# Binding the strands and tail of a RelE/ParE toxin

The site on this type II toxin-antitoxin system RelE/ParE family toxin, from Embleya hyalina, poses a mixed chemical problem. Nonpolar strand residues and a tail ending in proline and phenylalanine lie among acids and arginines, so a binder must cover greasy surface while accommodating both charges.

Target sequence: MSYAVAYAPAAEVELRRLGPDPLRAFERGMGVLARDPYGHGSGPARAGYEDCRDATVADVVIRYEVSKSVLRVTVVRATPSPF

Starting minibinder, 91 residues: MSEKERLIERLGRRTLKELSKKRGENGEEIVEKMLKIVIRELKYLKKIPGKDEKKFKRIARFIVELLDMFVDEDSSEEIKELFRKLKKLAK

A model of the two together, with the target as the first chain:
């Protein structure tokens, strides 16, 4: 079972700045994350808030929210690494 | 690559590495420490002359945006004040 992925406007703006190859890599990584949004390499953005999480996906640092009731991951912030 | 660009790149990589450890109860200590380090280093780096500051500004923006992810209304007043100083410095 896999979560649907949605993007807040602030994250979309940053992701549009990616070229096609980094964007494809990011999208593949989000597919993996969506299958296990609590998995390795992610963690709560703050102690006690398990559904607001940070991760690095294909060199993009993201913050995302997990909505279990509707099986959705919403990327609320995205910061592509210049490295 | 200029010395200024090399140093800001090192700072950006260090910030990313340290904030990747932010999990659990020590998160605010890590954020406060990194804010202090970044402010100190940016003050120094801004004094280094450079004619093409495009890469420097891009990495400084990345550092600010990365730290912004970890500073919110629930952060301590010290952390919020440090972040305001950083934003002003990185303009």
């Amino acid at each position: 079972m896999s979560y649907a992925v949605a993007y807040a406007p602030a994250a979309e703006v940053e992701l549009r700045r990616l070229g096609p190859d980094p964007l494809r890599a990011f999208e593949r990584g989000m597919g993996v994350l969506a299958r296990d949004p609590y998995g390795h390499g992610s963690g709560p953005a703050r102690a006690g808030y398990e559904d607001c999480r940070d991760a690095t996906v294909a060199d993009v640092v993201i913050r995302y929210e997990v909505s279990k009731s509707v099986l959705r991951v919403t990327v609320v912030r995205a910061t592509p690494s210049p490295f | 690559m200029s010395e200024k660009e090399r140093l800001i790149e090192r700072l950006g990589r260090r910030t990313l590495k340290e904030l990747s450890k932010k999990r659990g109860e020590n998160g605010e200590e890590i954020v406060e420490k990194m804010l202090k380090i970044v402010i100190r280093e940016l003050k120094y780096l801004k004094k280094i002359p450079g004619k093409d500051e495009k890469k420097f500004k891009r990495i400084a923006r990345f550092i600010v945006e990365l730290l912004d992810m970890f500073v919110d209304e629930d952060s301590s007043e010290e952390i919020k004040e440090l972040f305001r100083k950083l934003k002003k410095l990185a303009k």

All structures and outcomes here are computed, so every verdict on binding is a prediction drawn from a modelled interface. Each mutant is compared with the parent, the best design up to that point.

## Helices 1 and 3 along the target's tail

E65N replaces a helix 3 glutamate that sits close to the target's Glu14. Were the binder to take on this swap, the predicted result would be improved binding. Asn65 only grazes target Arg77 and Thr79, so the gain probably comes from relieving repulsion between two acids. This mutant becomes the parent.

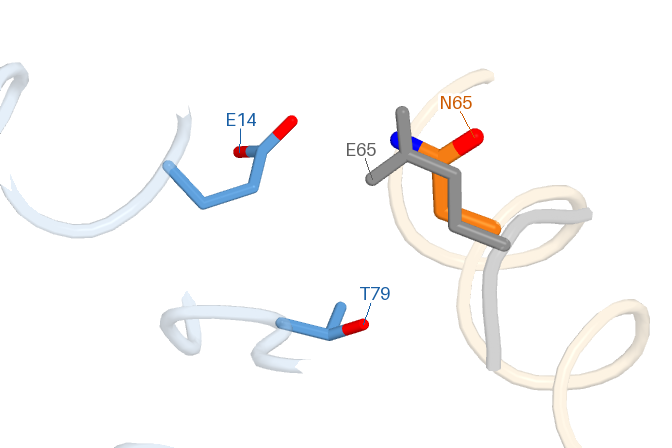
E65N beside target Glu14 and Thr79, with the old side chain gray, the new one orange and target residues blue. The close-ups each come from a single predicted structure, whose polar contacts are dashed; the description keeps to bonds found in a majority of the models.

In helix 1, Glu9 packs against the target's terminal Phe83. Consider E9I, which tends to leave predicted binding alone. Ile9 meets the same ring, while binder Ile59 loses touch with it. A greasier side chain seems to offer no net benefit here, and the parent stays.

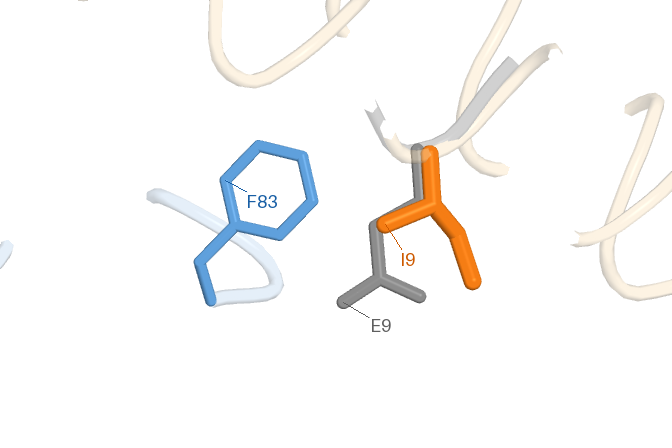
E9I with target Phe83.

F62Y alters the helix 3 ring lying along the target's tail, from Thr79 to Phe83. Taken alone, this mutant may well bind more tightly than the parent in the model. Tyr62 keeps that packing, and elsewhere binder Ser20 gains a hydrogen bond to target Thr56, and binder Lys22 one to the backbone of target Ala45. The added hydroxyl shows no bond of its own, so a subtle reseating of the binder may be responsible. Tyr62 is carried forward.

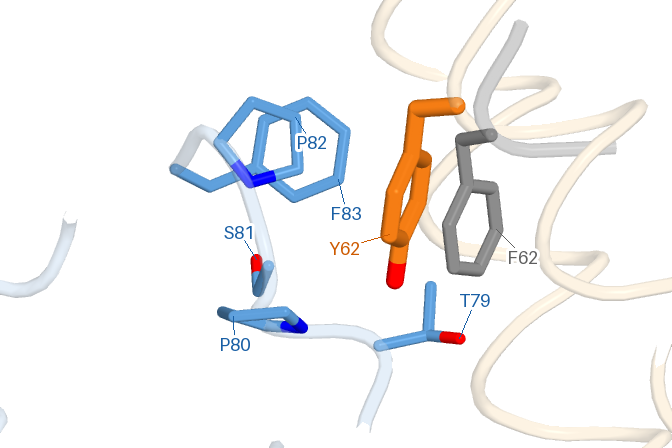
F62Y with target Thr79 through Phe83.

K22Y removes a helix 1 lysine that, besides bonding to Ala45, forms a salt bridge with target Asp54 and lies near target Arg63. Its predicted affinity is similar to the parent's. Tyr22 keeps the backbone bond and packs on Ala45, perhaps making up for the lost salt bridge. Lysine stays.

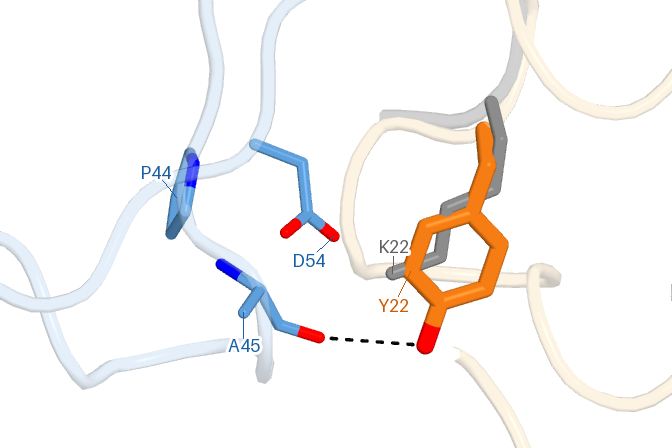
K22Y with target Pro44, Ala45 and Asp54.

## Around Phe83 and the neighbouring strands

Arg13, in helix 1, rests against target Phe83. Were the binder to take on R13I, the model would expect a loss of binding. Ile13 still touches the ring, so the contacts leave the drop unexplained. Arginine is retained.

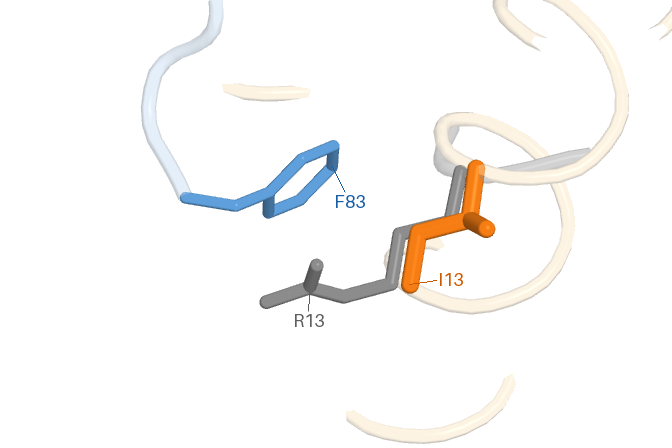
R13I with target Phe83.

Binder Tyr62 spans the target's tail. Consider Y62T, which sharply worsens predicted binding. Thr62 reaches only Phe83, a ring that binder Leu66 now touches and binder Glu9 leaves. Threonine is probably too small to cover the tail, and the swap is dropped.

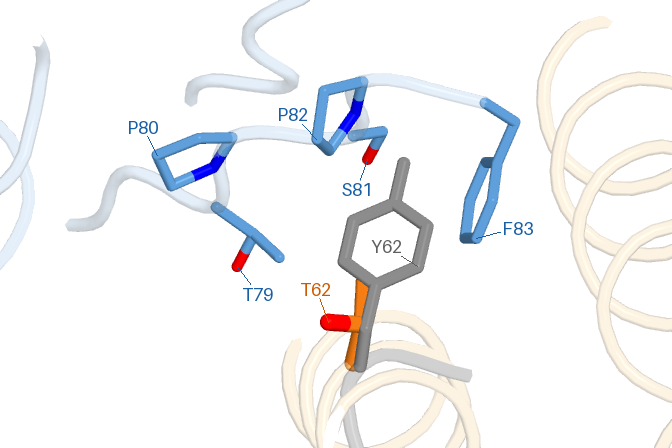
Y62T with target Thr79 through Phe83.

S20T+Y62L+L66A+D74A changes Ser20, bonded to target Thr56; Tyr62, on the tail; Leu66, against target Val61 and Thr79; and the loop's Asp74, paired with target Arg46. This mutant may well bind far less tightly than the parent, by prediction, and is set aside. The model cannot place it reliably. Shrinking the central nonpolar side chains is a plausible cause, but no swap is isolated.

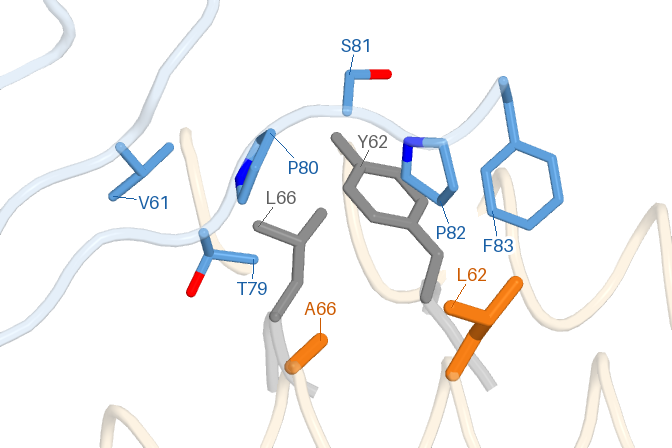
Y62L+L66A with target Val61 and Thr79 through Phe83.

D72E lengthens a binder loop acid that just brushes target Arg46. Computed affinity is about level with the parent's. Glu72 forms a salt bridge with target Arg63, perhaps too exposed to water to add much. Aspartate stays.

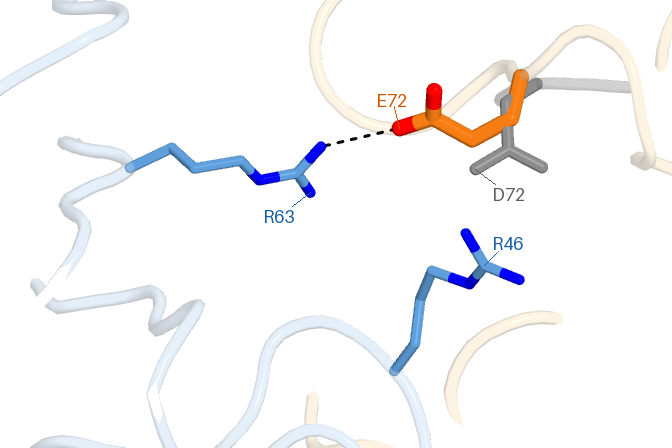
D72E with target Arg46 and Arg63.

Gly12, in helix 1, makes only glancing contact with target Phe83. Were the binder to take on G12N, the predicted loss of binding would be large. No dependable pose emerges. Glycine may leave room for the tail that asparagine would crowd, and it remains in the parent.

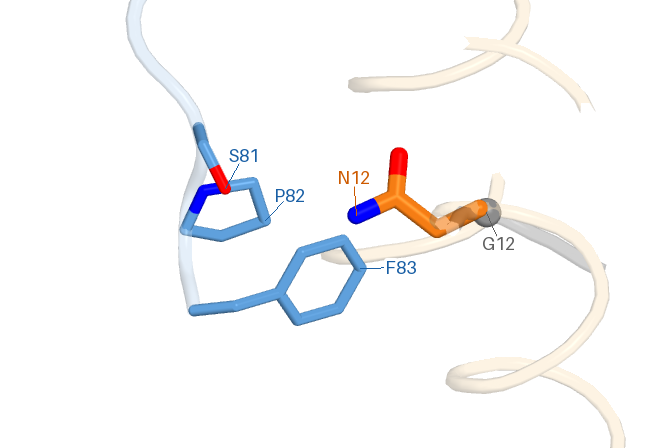
G12N laid onto the parent's pose, with target Ser81, Pro82 and Phe83.

R23H+G24W+I59Y+Y62T alters two regions. In the binder's loop, Arg23 grazes target Gly41 and Ser42, and Gly24 makes a backbone hydrogen bond with target Pro44; in helix 3, Ile59 touches Phe83 and Tyr62 covers the tail. Consider this combination, which greatly weakens predicted binding and is discarded. His23 has no stable contact, Trp24 meets target Ala47, and Tyr59 and Thr62 both touch Pro82 and Phe83. Ser20 loses its bond to Thr56. Y62T is costly on its own and could account for the result.

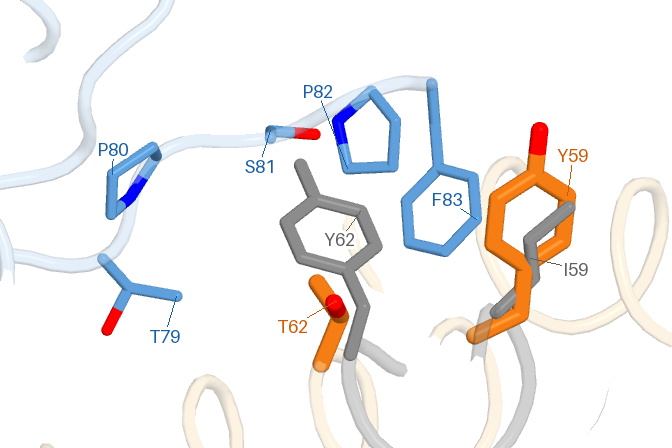
Y62T+I59Y with target Thr79 through Phe83.

E9K reverses the charge of the binder's Glu9, beside target Phe83. Taken alone, it may well bind less tightly than the parent in the model. Lys9 keeps the packing, while binder Arg23 gains a salt bridge to Asp54 and Lys22 loses its bond to Ala45. Since neutral isoleucine is tolerated, positive charge may be the trouble, perhaps because Arg13 is a helical turn away. Glu9 stays.

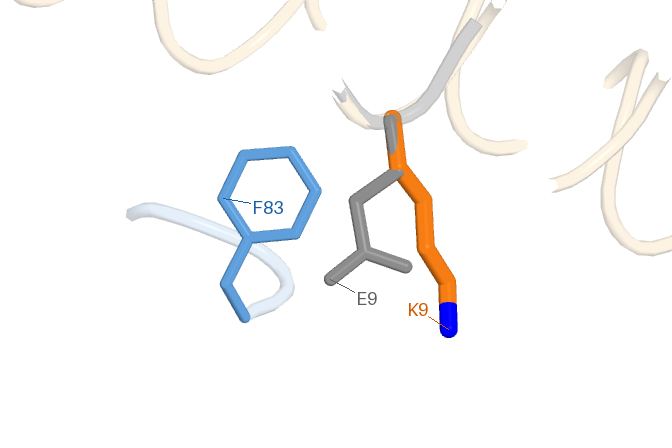
E9K with target Phe83.

## Helix 1, its loop and the polar rim

T15V+L16Y+R23A+D68E changes Thr15, which has no lasting target contact; Leu16, against target Asp59; the lightly engaged Arg23; and Asp68, paired with target Arg77. Predicted affinity is far below the parent's, so none is kept. Tyr16 hydrogen-bonds to Asp59 and packs on it and Val61, Glu68 preserves the salt bridge, and Val15 and Ala23 make no steady contact. However, the binder's Ser20–Thr56, Lys22–Ala45 and Ile59–Phe83 contacts with the target vanish. The bulkier tyrosine may displace helix 1, though the blame cannot be assigned.

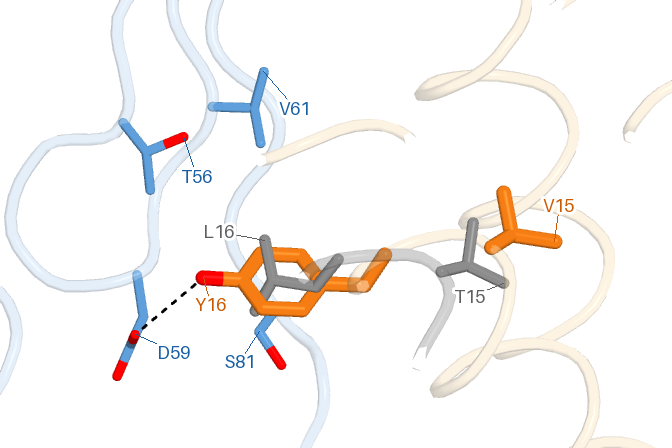
L16Y+T15V with target Thr56, Asp59, Val61 and Ser81.

R13F puts an aromatic ring where binder Arg13 meets target Phe83. Were the binder to adopt it, modelled binding would fall steeply. Phe13 still packs there, so contacts again give no explanation. With isoleucine also unfavorable, arginine's charge or flexibility may matter, and it stays.

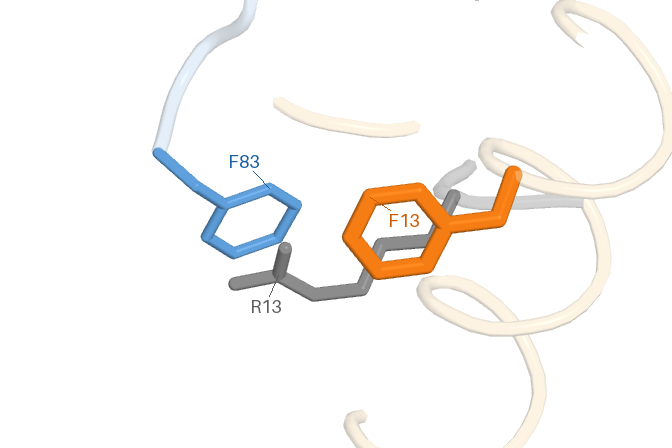
R13F with target Phe83.

R13E+L16I+R23L+D74V replaces the binder residues at target Phe83, Asp59, Gly41 and Ser42, and Arg46, respectively. Consider this mutant, whose predicted binding is much worse and which is not kept. It has no trustworthy pose. Losing Arg13 is a reasonable suspect given the single swaps, but the others may contribute.

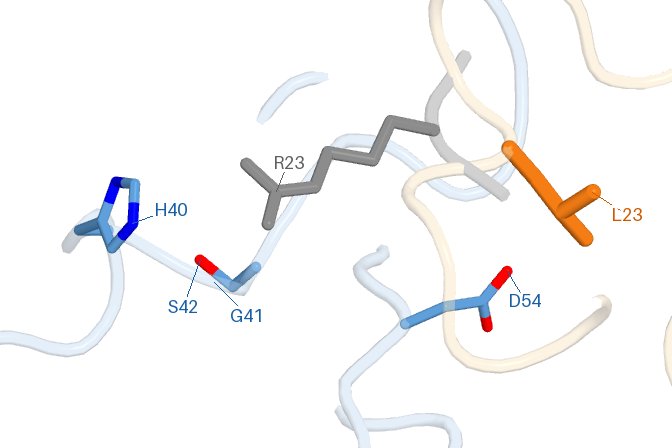
R23L laid onto the parent's pose, with target His40, Gly41, Ser42 and Asp54.

S20D replaces the helix 1 hydroxyl bonded to target Thr56. Taken alone, it may well bind far more weakly than the parent, according to the model. Asp20 finds no consistent partner. Losing the bond and bringing an acid toward target Asp54 and Asp59 may both hurt. Serine stays.

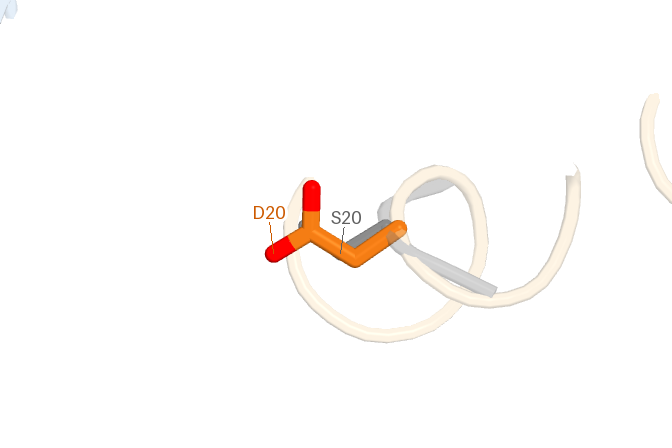
S20D, with the parent laid onto the new pose and no target residue near enough to draw.

E9D+R23L+I63L+N65K changes Glu9, on target Phe83; Arg23, skimming target Gly41 and Ser42; Ile63, without a steady target contact; and Asn65, grazing target Thr79. Predicted affinity is higher than the parent's, and all four swaps are carried forward. Asp9 keeps its packing, Leu23 settles on target Asp54 and Ala55, and Leu63 stays off the interface. Lys65 forms a salt bridge with target Glu14, despite nearby target Arg17. Binder Arg58 picks up Pro82, while Lys22 gives up its Ala45 bond and its proximity to Arg63. The new packing and charge pairing are plausible contributors, but neither is tested alone.

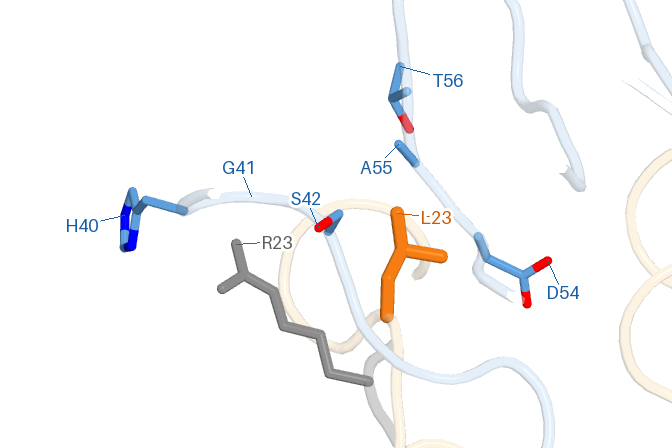
R23L with target His40, Gly41, Ser42, Asp54, Ala55 and Thr56.

In this parent, Leu16 packs on target Asp59 and Phe83. Were the binder to take on L16R, a large loss of binding would be expected. Arg16 forms a salt bridge with Asp59, hydrogen-bonds to target Ser81 and touches Val61, but leaves Phe83, and binder Leu23 slips off Ala55. The new polar bonds probably fail to repay the disturbed packing and the cost of shedding water. Leucine stays.

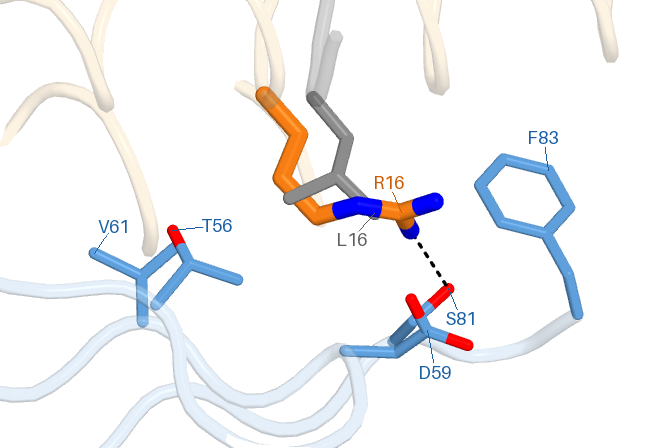
L16R with target Thr56, Asp59, Val61, Ser81 and Phe83.

## What the site asks of a binder

The best design is the start plus E9D+R23L+F62Y+I63L+E65K. It is predicted to bind far better than the start, with a confidently modelled interface.

Final sequence: MSEKERLIDRLGRRTLKELSKKLGENGEEIVEKMLKIVIRELKYLKKIPGKDEKKFKRIARYLVKLLDMFVDEDSSEEIKELFRKLKKLAK

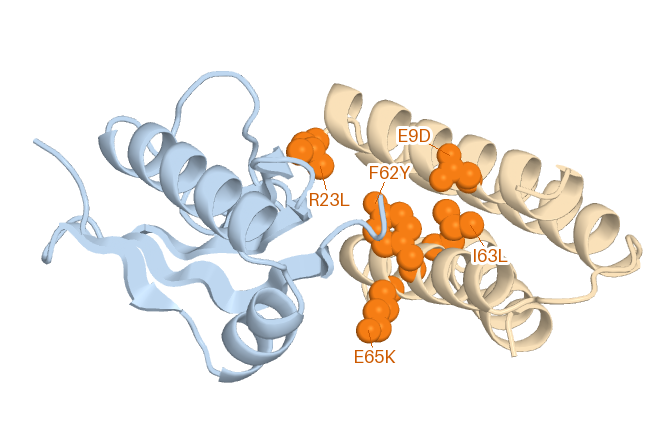
The final complex, with the target pale blue, the binder pale orange and the side chains changed from the start as orange spheres.

The predictions favor a large aromatic at binder position 62, preferably tyrosine, along the target's tail. Around target Phe83 they favor Gly12, Arg13 and Leu16, with an acid or isoleucine at 9. Ser20 supplies a small hydroxyl for target Thr56, and position 65 does better without a negative charge facing target Glu14. Leu23 and Lys65 are supported only as part of a combination.

The modelled interface also uses binder Leu66, Met69 and Phe70 to cover target Val61, Asp68 to pair with target Arg77, and Asp72 and Asp74 to pair with target Arg46. None of these is removed on its own, and glutamate serves about equally at 72.

The predictions argue against shrinking 62, adding a side chain at 12, placing a nonpolar residue at 13, lysine at 9 or aspartate at 20, and trading the packing of Leu16 for a salt bridge.